Client: What surface does this nanobody cover on its target, a CBS domain-containing protein from Streptomycetaceae?
Target: MNAHVESPPKVGEVMHGPVVSVAADDSLWTAMDVMLGRGLRHLAVVRGETVQGVLADRELAAVWAMNPLGLKNVRAADALAPNQTFIGPEVDVVAAALRMRAAGADAFVVVDEARRPLGIVTDHDLLGVLAGLLGGEGEGVGAPAPRYHGAGHPTLLPD
Starting nanobody: QVQLQESGGGLVQAGGSLRLSCAASGQTSGVHAMGWFRQAPGKEREFVALIRLDSGTAYYADSVQGRFTISRDNAETTVYLQMNSLKPEDTAVYYCAAIQSRRGRYIVTERYWGQGTQVTVSS

This is the structural model for those sequences.
Amino acid sequence: MNAHVESPPKVGEVMHGPVVSVAADDSLWTAMDVMLGRGLRHLAVVRGETVQGVLADRELAAVWAMNPLGLKNVRAADALAPNQTFIGPEVDVVAAALRMRAAGADAFVVVDEARRPLGIVTDHDLLGVLAGLLGGEGEGVGAPAPRYHGAGHPTLLPD
Amino acid sequence: QVQLQESGGGLVQAGGSLRLSCAASGQTSGVHAMGWFRQAPGKEREFVALIRLDSGTAYYADSVQGRFTISRDNAETTVYLQMNSLKPEDTAVYYCAAIQSRRGRYIVTERYWGQGTQVTVSS
């Protein structure tokens, strides 16, 4: 009767898709257009097929709030956070959460050894996995809030 | 779109071996990684192995390291999982997965699944 924790799941097991990428030289305007058009909160930024990092809706919102025309003048690569926002599929979810917190990021692109995208994992995903590991008392919990509805006009932050 | 066909599952005694195959067909351009996941009854699907098609670099779950080997053919559209020293806890449905990046207005990377093949290891 061993109560100690077995190995947590790997990011490769919990990652999801699709991963949508924009080019490093694309403007933030292009990035916003892609995010709004597909209802996404995160984009991978790539040079060729090589992931440079994750661009989040909150970075775009900050630029937009200060100067909407600024989105056309800032390139996706230049808006990336300085800390690494990609991770290998073999890293477990506990280590991934610690790295995400240390980087100040809310998502990582999961990449192979050549940094090609395999999937994406978010802080929300990791919280759900970790809550399940610790909370494992039953089902019926964790029915998430329904999709955003009833406003009648689009929002900059997709759910 | 990518279609995946698994084969090679079956019943085997503990300590035995099986070789799984997965052939990718359809629109396979942009498939750059393929691998295997498994799901035992009542459990979450778990990672087994992944191979990068251009380099052949492989990744394994700790539970299968040293016992399972993933490989690819020269056409890089078929992958194999050689499973040795099988244990009853390896009993599961094994799913092939392929990761494809497709270019359009922007790049979309998606993961595709096969229908699964049953592996049963008797004691």

Consultant: CDR3 pairs backbone to backbone with the target strand from Val19 to Ser21, while CDR1 and CDR2 meet the target loop carrying Glu113, Arg116 and Pro117, next to Leu118. Numbering is sequential along each chain, not an antibody scheme. All structures and binding effects here are computed predictions, not measurements.

Client: What does R111W do? The binder's Arg111, in CDR3, rests on target Met15 and hydrogen-bonds to its backbone.

Consultant: It is favored by the calculation and becomes the running best. Trp111 still lies against Met15 but bonds to the target's Leu118 backbone instead. The indole probably suits this spot by combining a broad nonpolar face with a hydrogen-bond donor.

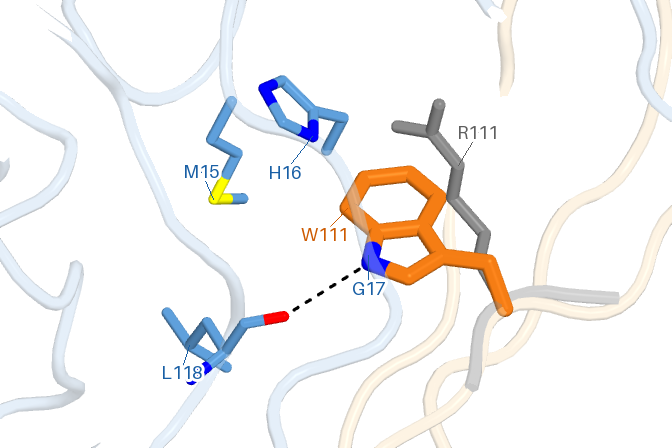
R111W by target Met15 and Leu118, with the old binder overlaid on the new pose: old side chain gray, new orange, target residues blue. Throughout, dashed lines are the polar contacts of just the one model drawn; the text goes by what most predictions agree on, which may be fewer bonds.

Client: And H32Y in CDR1? His32 now only grazes target Asp112, Arg116, Pro117 and Leu118.

Consultant: The prediction is about level, so histidine stays. Tyr32 meets Arg116 and bonds to Pro117's backbone, but the binder's Asp54 loses its salt bridge to Arg116, perhaps cancelling the gain.

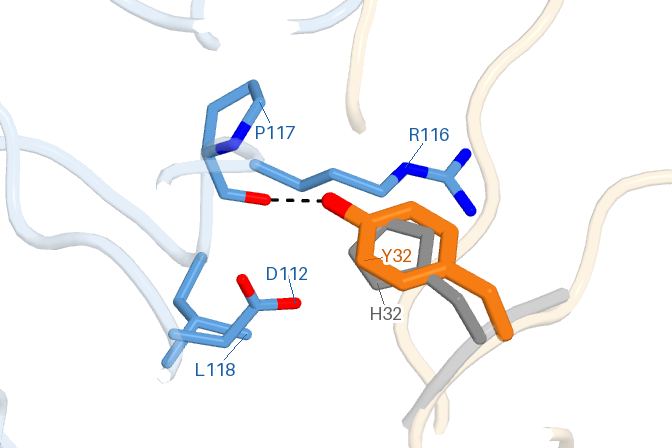
H32Y near target Arg116 and Pro117.

Client: What about S55H/I107T/W111Q? Ser55 in CDR2 hydrogen-bonds to target Glu113, Ile107 pairs with target Ser21, and Trp111 holds Met15 and Leu118.

Consultant: This trial comes out far behind in the prediction and is dropped. No reliable pose emerges, and with three contact sites altered together, none can be singled out.

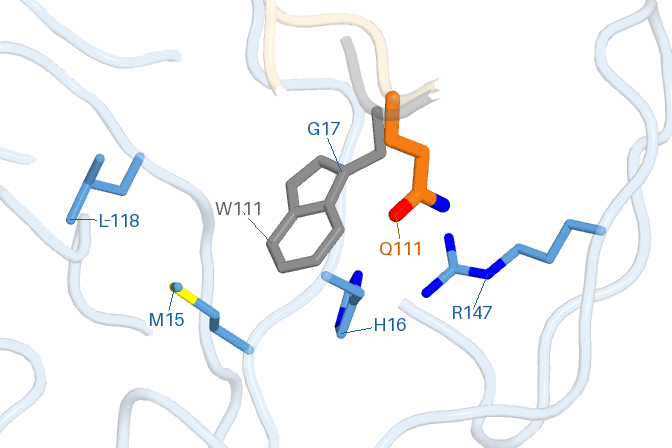
W111Q near target Met15 and Leu118, with the variant overlaid on the earlier pose.

Client: Suppose S55G alone replaces the serine that bonds to target Glu113?

Consultant: The calculation favors it, and it is carried forward. Gly55 makes no lasting contact, but the binder's His32 now engages Arg116 and Pro117, and its Arg52 is no longer close to the like-charged Arg116. Glycine's flexibility may let the loops settle differently.

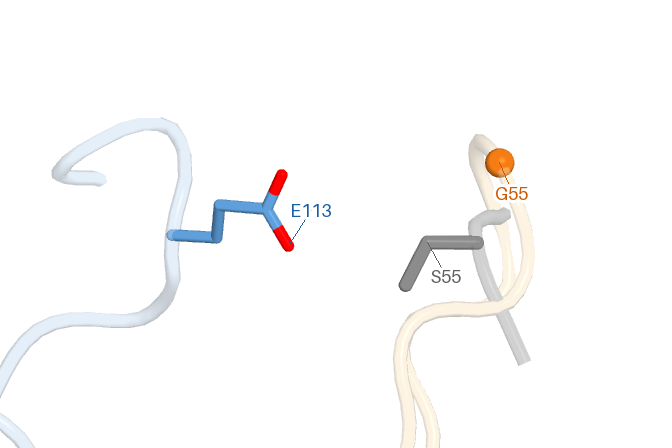
S55G beside target Glu113.

Client: How does G30T fare? Gly30, in CDR1, just brushes target Arg116.

Consultant: It comes out behind in the prediction, so glycine remains. Thr30 finds no stable partner. The contacts don't explain the loss, though a branched residue may strain the loop.

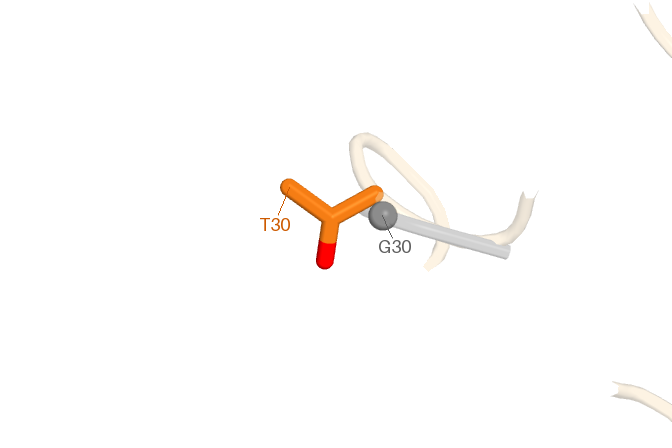
G30T, with no target residue near enough to draw.

Client: And H32Y/S101G/I107T? His32 leans on target Arg116 and bonds to Pro117, Ser101 in CDR3 skims Pro117, and Ile107 pairs with Ser21.

Consultant: The set is strongly disfavored by the calculation and discarded. It yields no dependable pose. Both sets containing I107T fare badly, but neither isolates it.

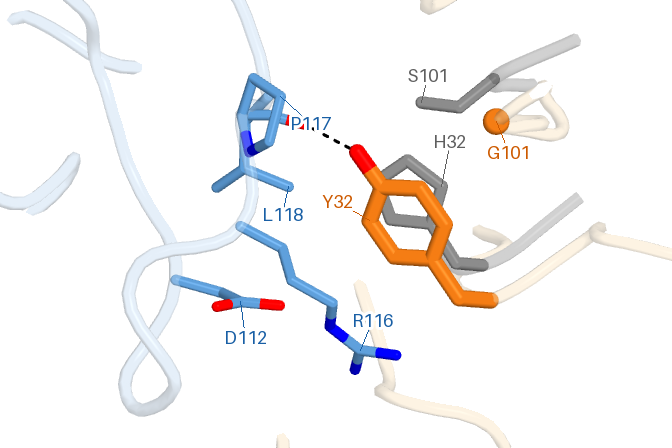
H32Y and S101G near target Arg116 and Pro117.

Client: What of H32Y/R102T/V108T? His32 has those same partners, while in CDR3 Arg102 has none and Val108 sits against target Val20.

Consultant: It falls far behind in the prediction, leaving the running best unchanged. Tyr32 keeps only the Pro117 bond, Thr102 remains unengaged, and Thr108 trades Val20 for a hydrogen bond to target Arg38. Lost packing may matter, but the substitutions can't be separated.

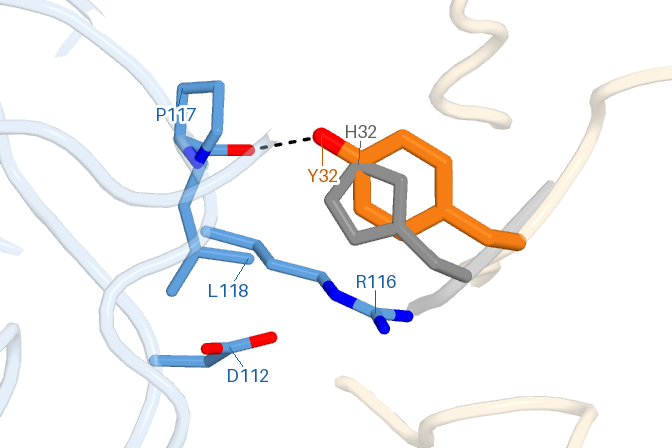
H32Y near target Asp112, Arg116 and Pro117.

Client: Then H32Y by itself, now that His32 engages Arg116 and Pro117?

Consultant: The calculation heavily disfavors it, and it is not kept. No trustworthy pose forms, so this substitution could account for both preceding losses. It was neutral with Ser55 present, which suggests that tyrosine's fit depends on the neighboring loop.

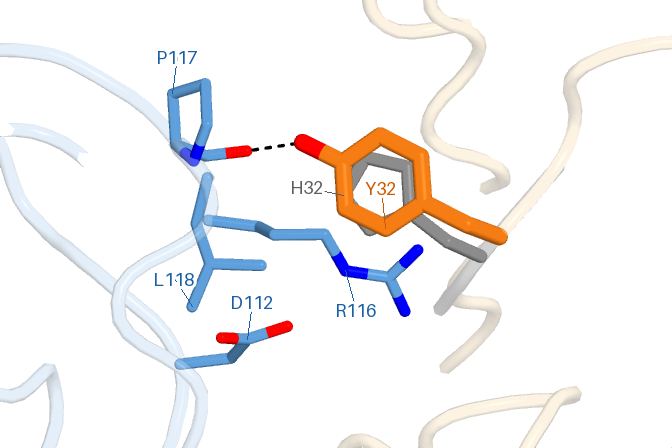
H32Y alone, by target Arg116, Pro117 and Leu118.

Client: What happens with E110F? Glu110, in CDR3, makes only glancing contact with target Pro18.

Consultant: It comes out far behind in the prediction, so glutamate stays. The complex has no credible pose, and so light a contact doesn't explain that. A bulky nonpolar ring may disturb CDR3's shape.

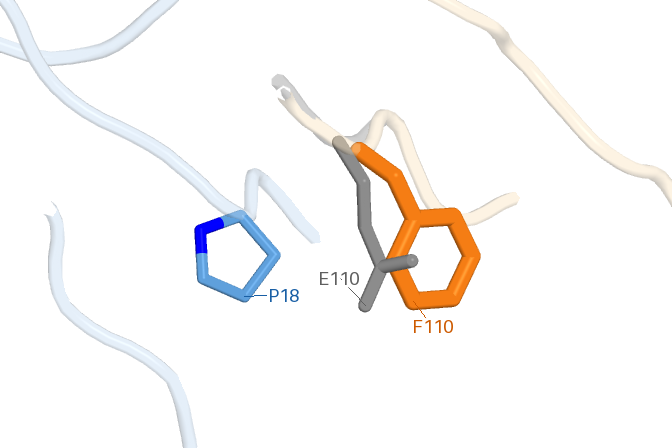
E110F beside target Pro18.

Client: And H32F, replacing the histidine on Arg116 and Pro117?

Consultant: It is sharply disfavored by the calculation and set aside. Phe32 still meets Arg116, but its ring cannot hydrogen-bond to Pro117. The binder shifts, losing Thr57's bond to target Glu113 and Ile99's contact with target Leu118. A donor seems useful here, though tyrosine shows it isn't sufficient.

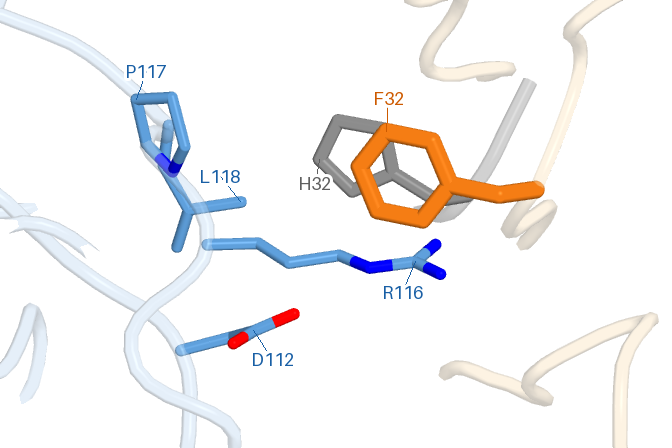
H32F near target Arg116 and Pro117.

Client: How about Y59F in CDR2? Tyr59 lies against target Pro89 and Asp112 and bonds to Glu113's backbone.

Consultant: The prediction hardly moves, and tyrosine is retained. Phe59 contacts target Gly12, Pro89 and Glu90, while the binder's Arg52 loses a salt bridge to Asp112. The hydroxyl appears dispensable.

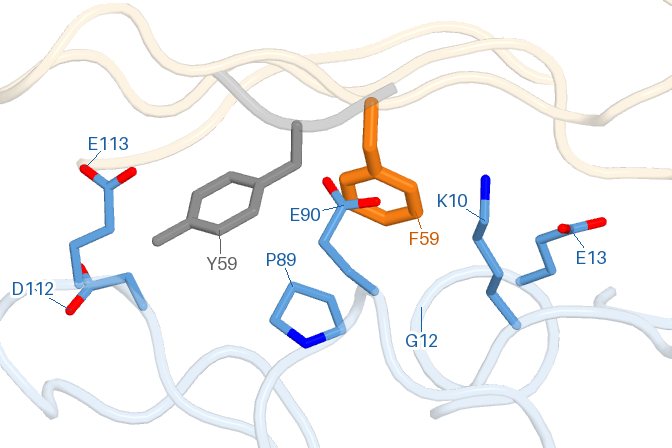
Y59F among target Gly12, Pro89, Glu90 and Glu113.

Client: What does I99L do? Ile99, in CDR3, nestles against target Leu118.

Consultant: It comes out ahead in the prediction and joins the running best. Leu99 keeps that contact as the pose moves, bringing the binder's Val108 and Glu110 onto target Pro18. Some contacts go, including His32's bond to Pro117, and Arg52 nears Arg116 again. Leucine's different branching may seat CDR3 better.

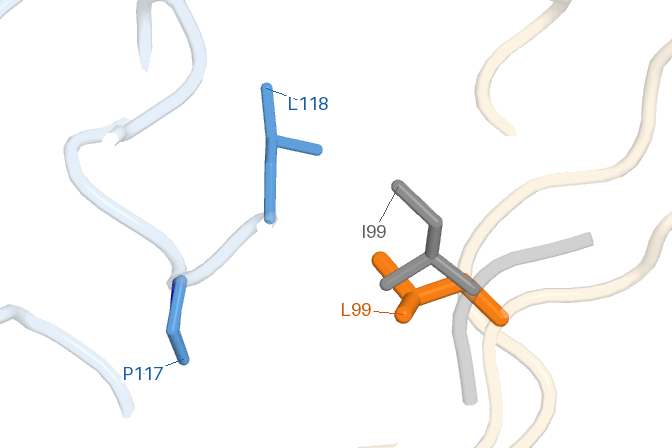
I99L by target Pro117 and Leu118.

Client: And Y59L, with Tyr59 now resting on target Glu113?

Consultant: The calculation is essentially indifferent, so Tyr59 stays. The pose shifts and Leu59 holds no lasting contact, while Arg52 moves clear of Arg116. Position 59 seems to contribute little that is essential.

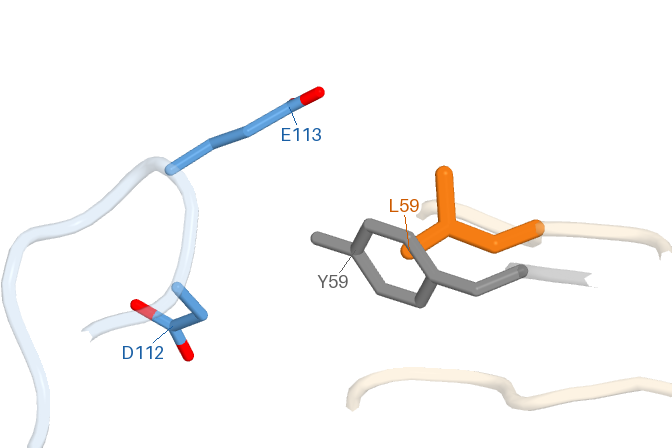
Y59L near target Asp112 and Glu113.

Client: What about R52V in CDR2? Arg52 began with a salt bridge to target Glu113 and now sits near target Arg116.

Consultant: The substitution is favored by the calculation and adopted. Val52 touches Asp112, and in a shifted pose His32 regains its Pro117 bond, with the binder's Phe47 on target Glu13 and Tyr59 on Pro89. Removing repulsion between two arginines is a likely reason.

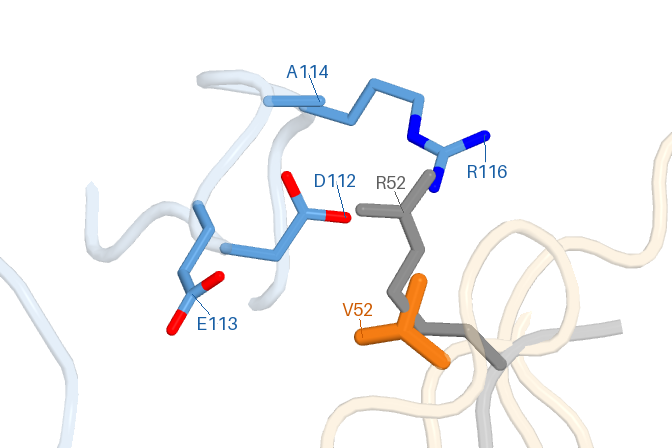
R52V by target Asp112, Glu113 and Arg116.

Client: And H32Y/G55S/Y59F? His32 engages target Arg116 and Pro117, Gly55 has no partner, and Tyr59 rests on Pro89.

Consultant: Together they come out ahead in the prediction and form the new running best. The pose moves again: Tyr32 lies against Arg116 and Pro117 and keeps the backbone bond, Ser55 grazes Glu113, Phe59 stays on Pro89, and Val52 leaves Asp112. No single substitution earns the credit. Tyr32 has fared acceptably only alongside Ser55, hinting at coupling, although positions 52 and 99 have also changed.

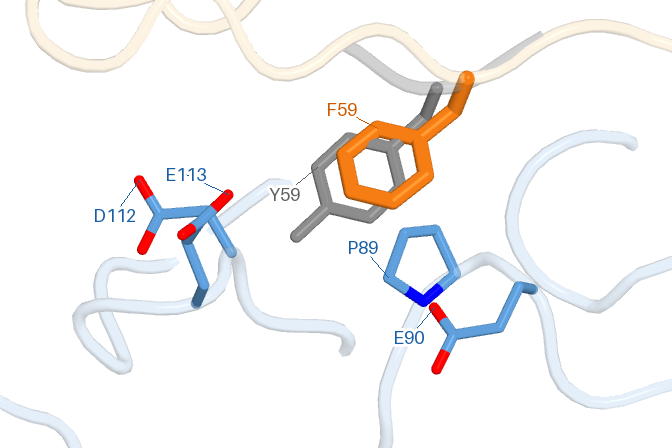
Y59F near target Pro89, Glu90 and Glu113.

Client: What does W111D do? Trp111 hydrogen-bonds to the backbone of target Leu118.

Consultant: It is strongly disfavored by the calculation, so tryptophan stays. No convincing pose remains. Aspartate is short, negative and unable to donate that bond, whereas tryptophan and arginine both offer reach and a donor.

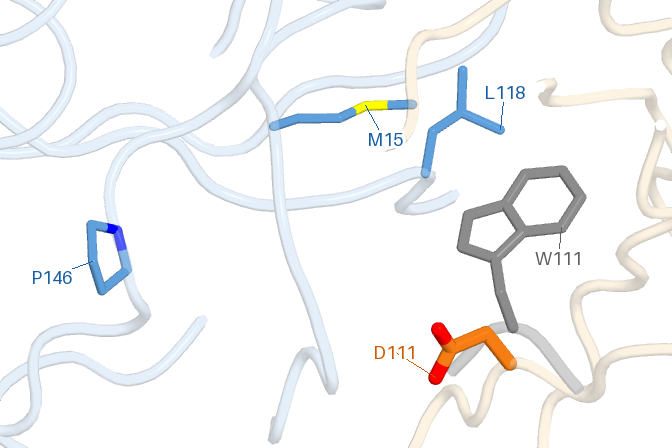
W111D near target Met15, Leu118 and Pro146.

Client: Which design is best overall?

Consultant: The one carrying H32Y/R52V/Y59F/I99L/R111W, with position 55 back to serine. It comes out far ahead of the start in the prediction, with a confidently modelled interface.
Final nanobody: QVQLQESGGGLVQAGGSLRLSCAASGQTSGVYAMGWFRQAPGKEREFVALIVLDSGTAFYADSVQGRFTISRDNAETTVYLQMNSLKPEDTAVYYCAALQSRRGRYIVTEWYWGQGTQVTVSS

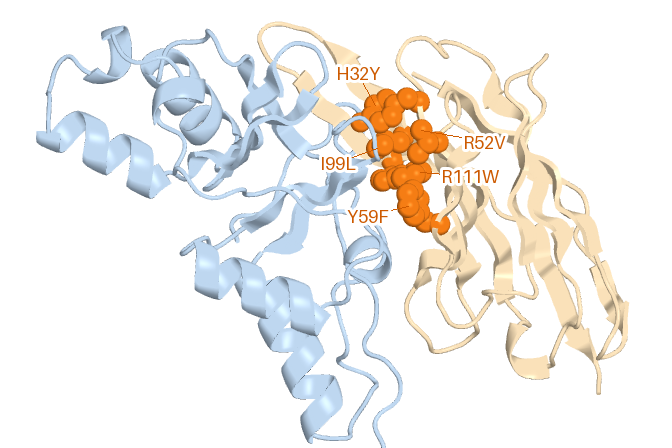
The whole final complex, target pale blue and binder pale orange, with side chains that differ from the start as orange spheres.

Client: So what does this target want from a binder?

Consultant: The predictions favor keeping CDR3's backbone pairing, from binder positions 107 and 109 to target Ser21 and Val19. Around it, the binder's Tyr106 covers target Val20, Val34 and Arg38, and its Val108 and Glu110 meet Pro18. At target Leu118, they favor leucine at binder position 99 and a large donor, tryptophan, at 111.

Facing target Arg116 and Pro117, they favor a ring that can hydrogen-bond at binder position 32: histidine, or tyrosine in a compatible setting. Small, uncharged valine suits position 52, while 59 is tolerant. The modelled interface also uses the binder's Asp54, Asp62 and Arg105 in salt bridges to target Arg116, Lys10 and Asp33, and Thr57 bonded to Glu113, though no trial tests these.

They disfavor positive charge crowding Arg116 and, on the binder, threonine at 30, phenylalanine at 32 or 110, aspartate at 111, and Tyr32 in the Gly55 designs tried.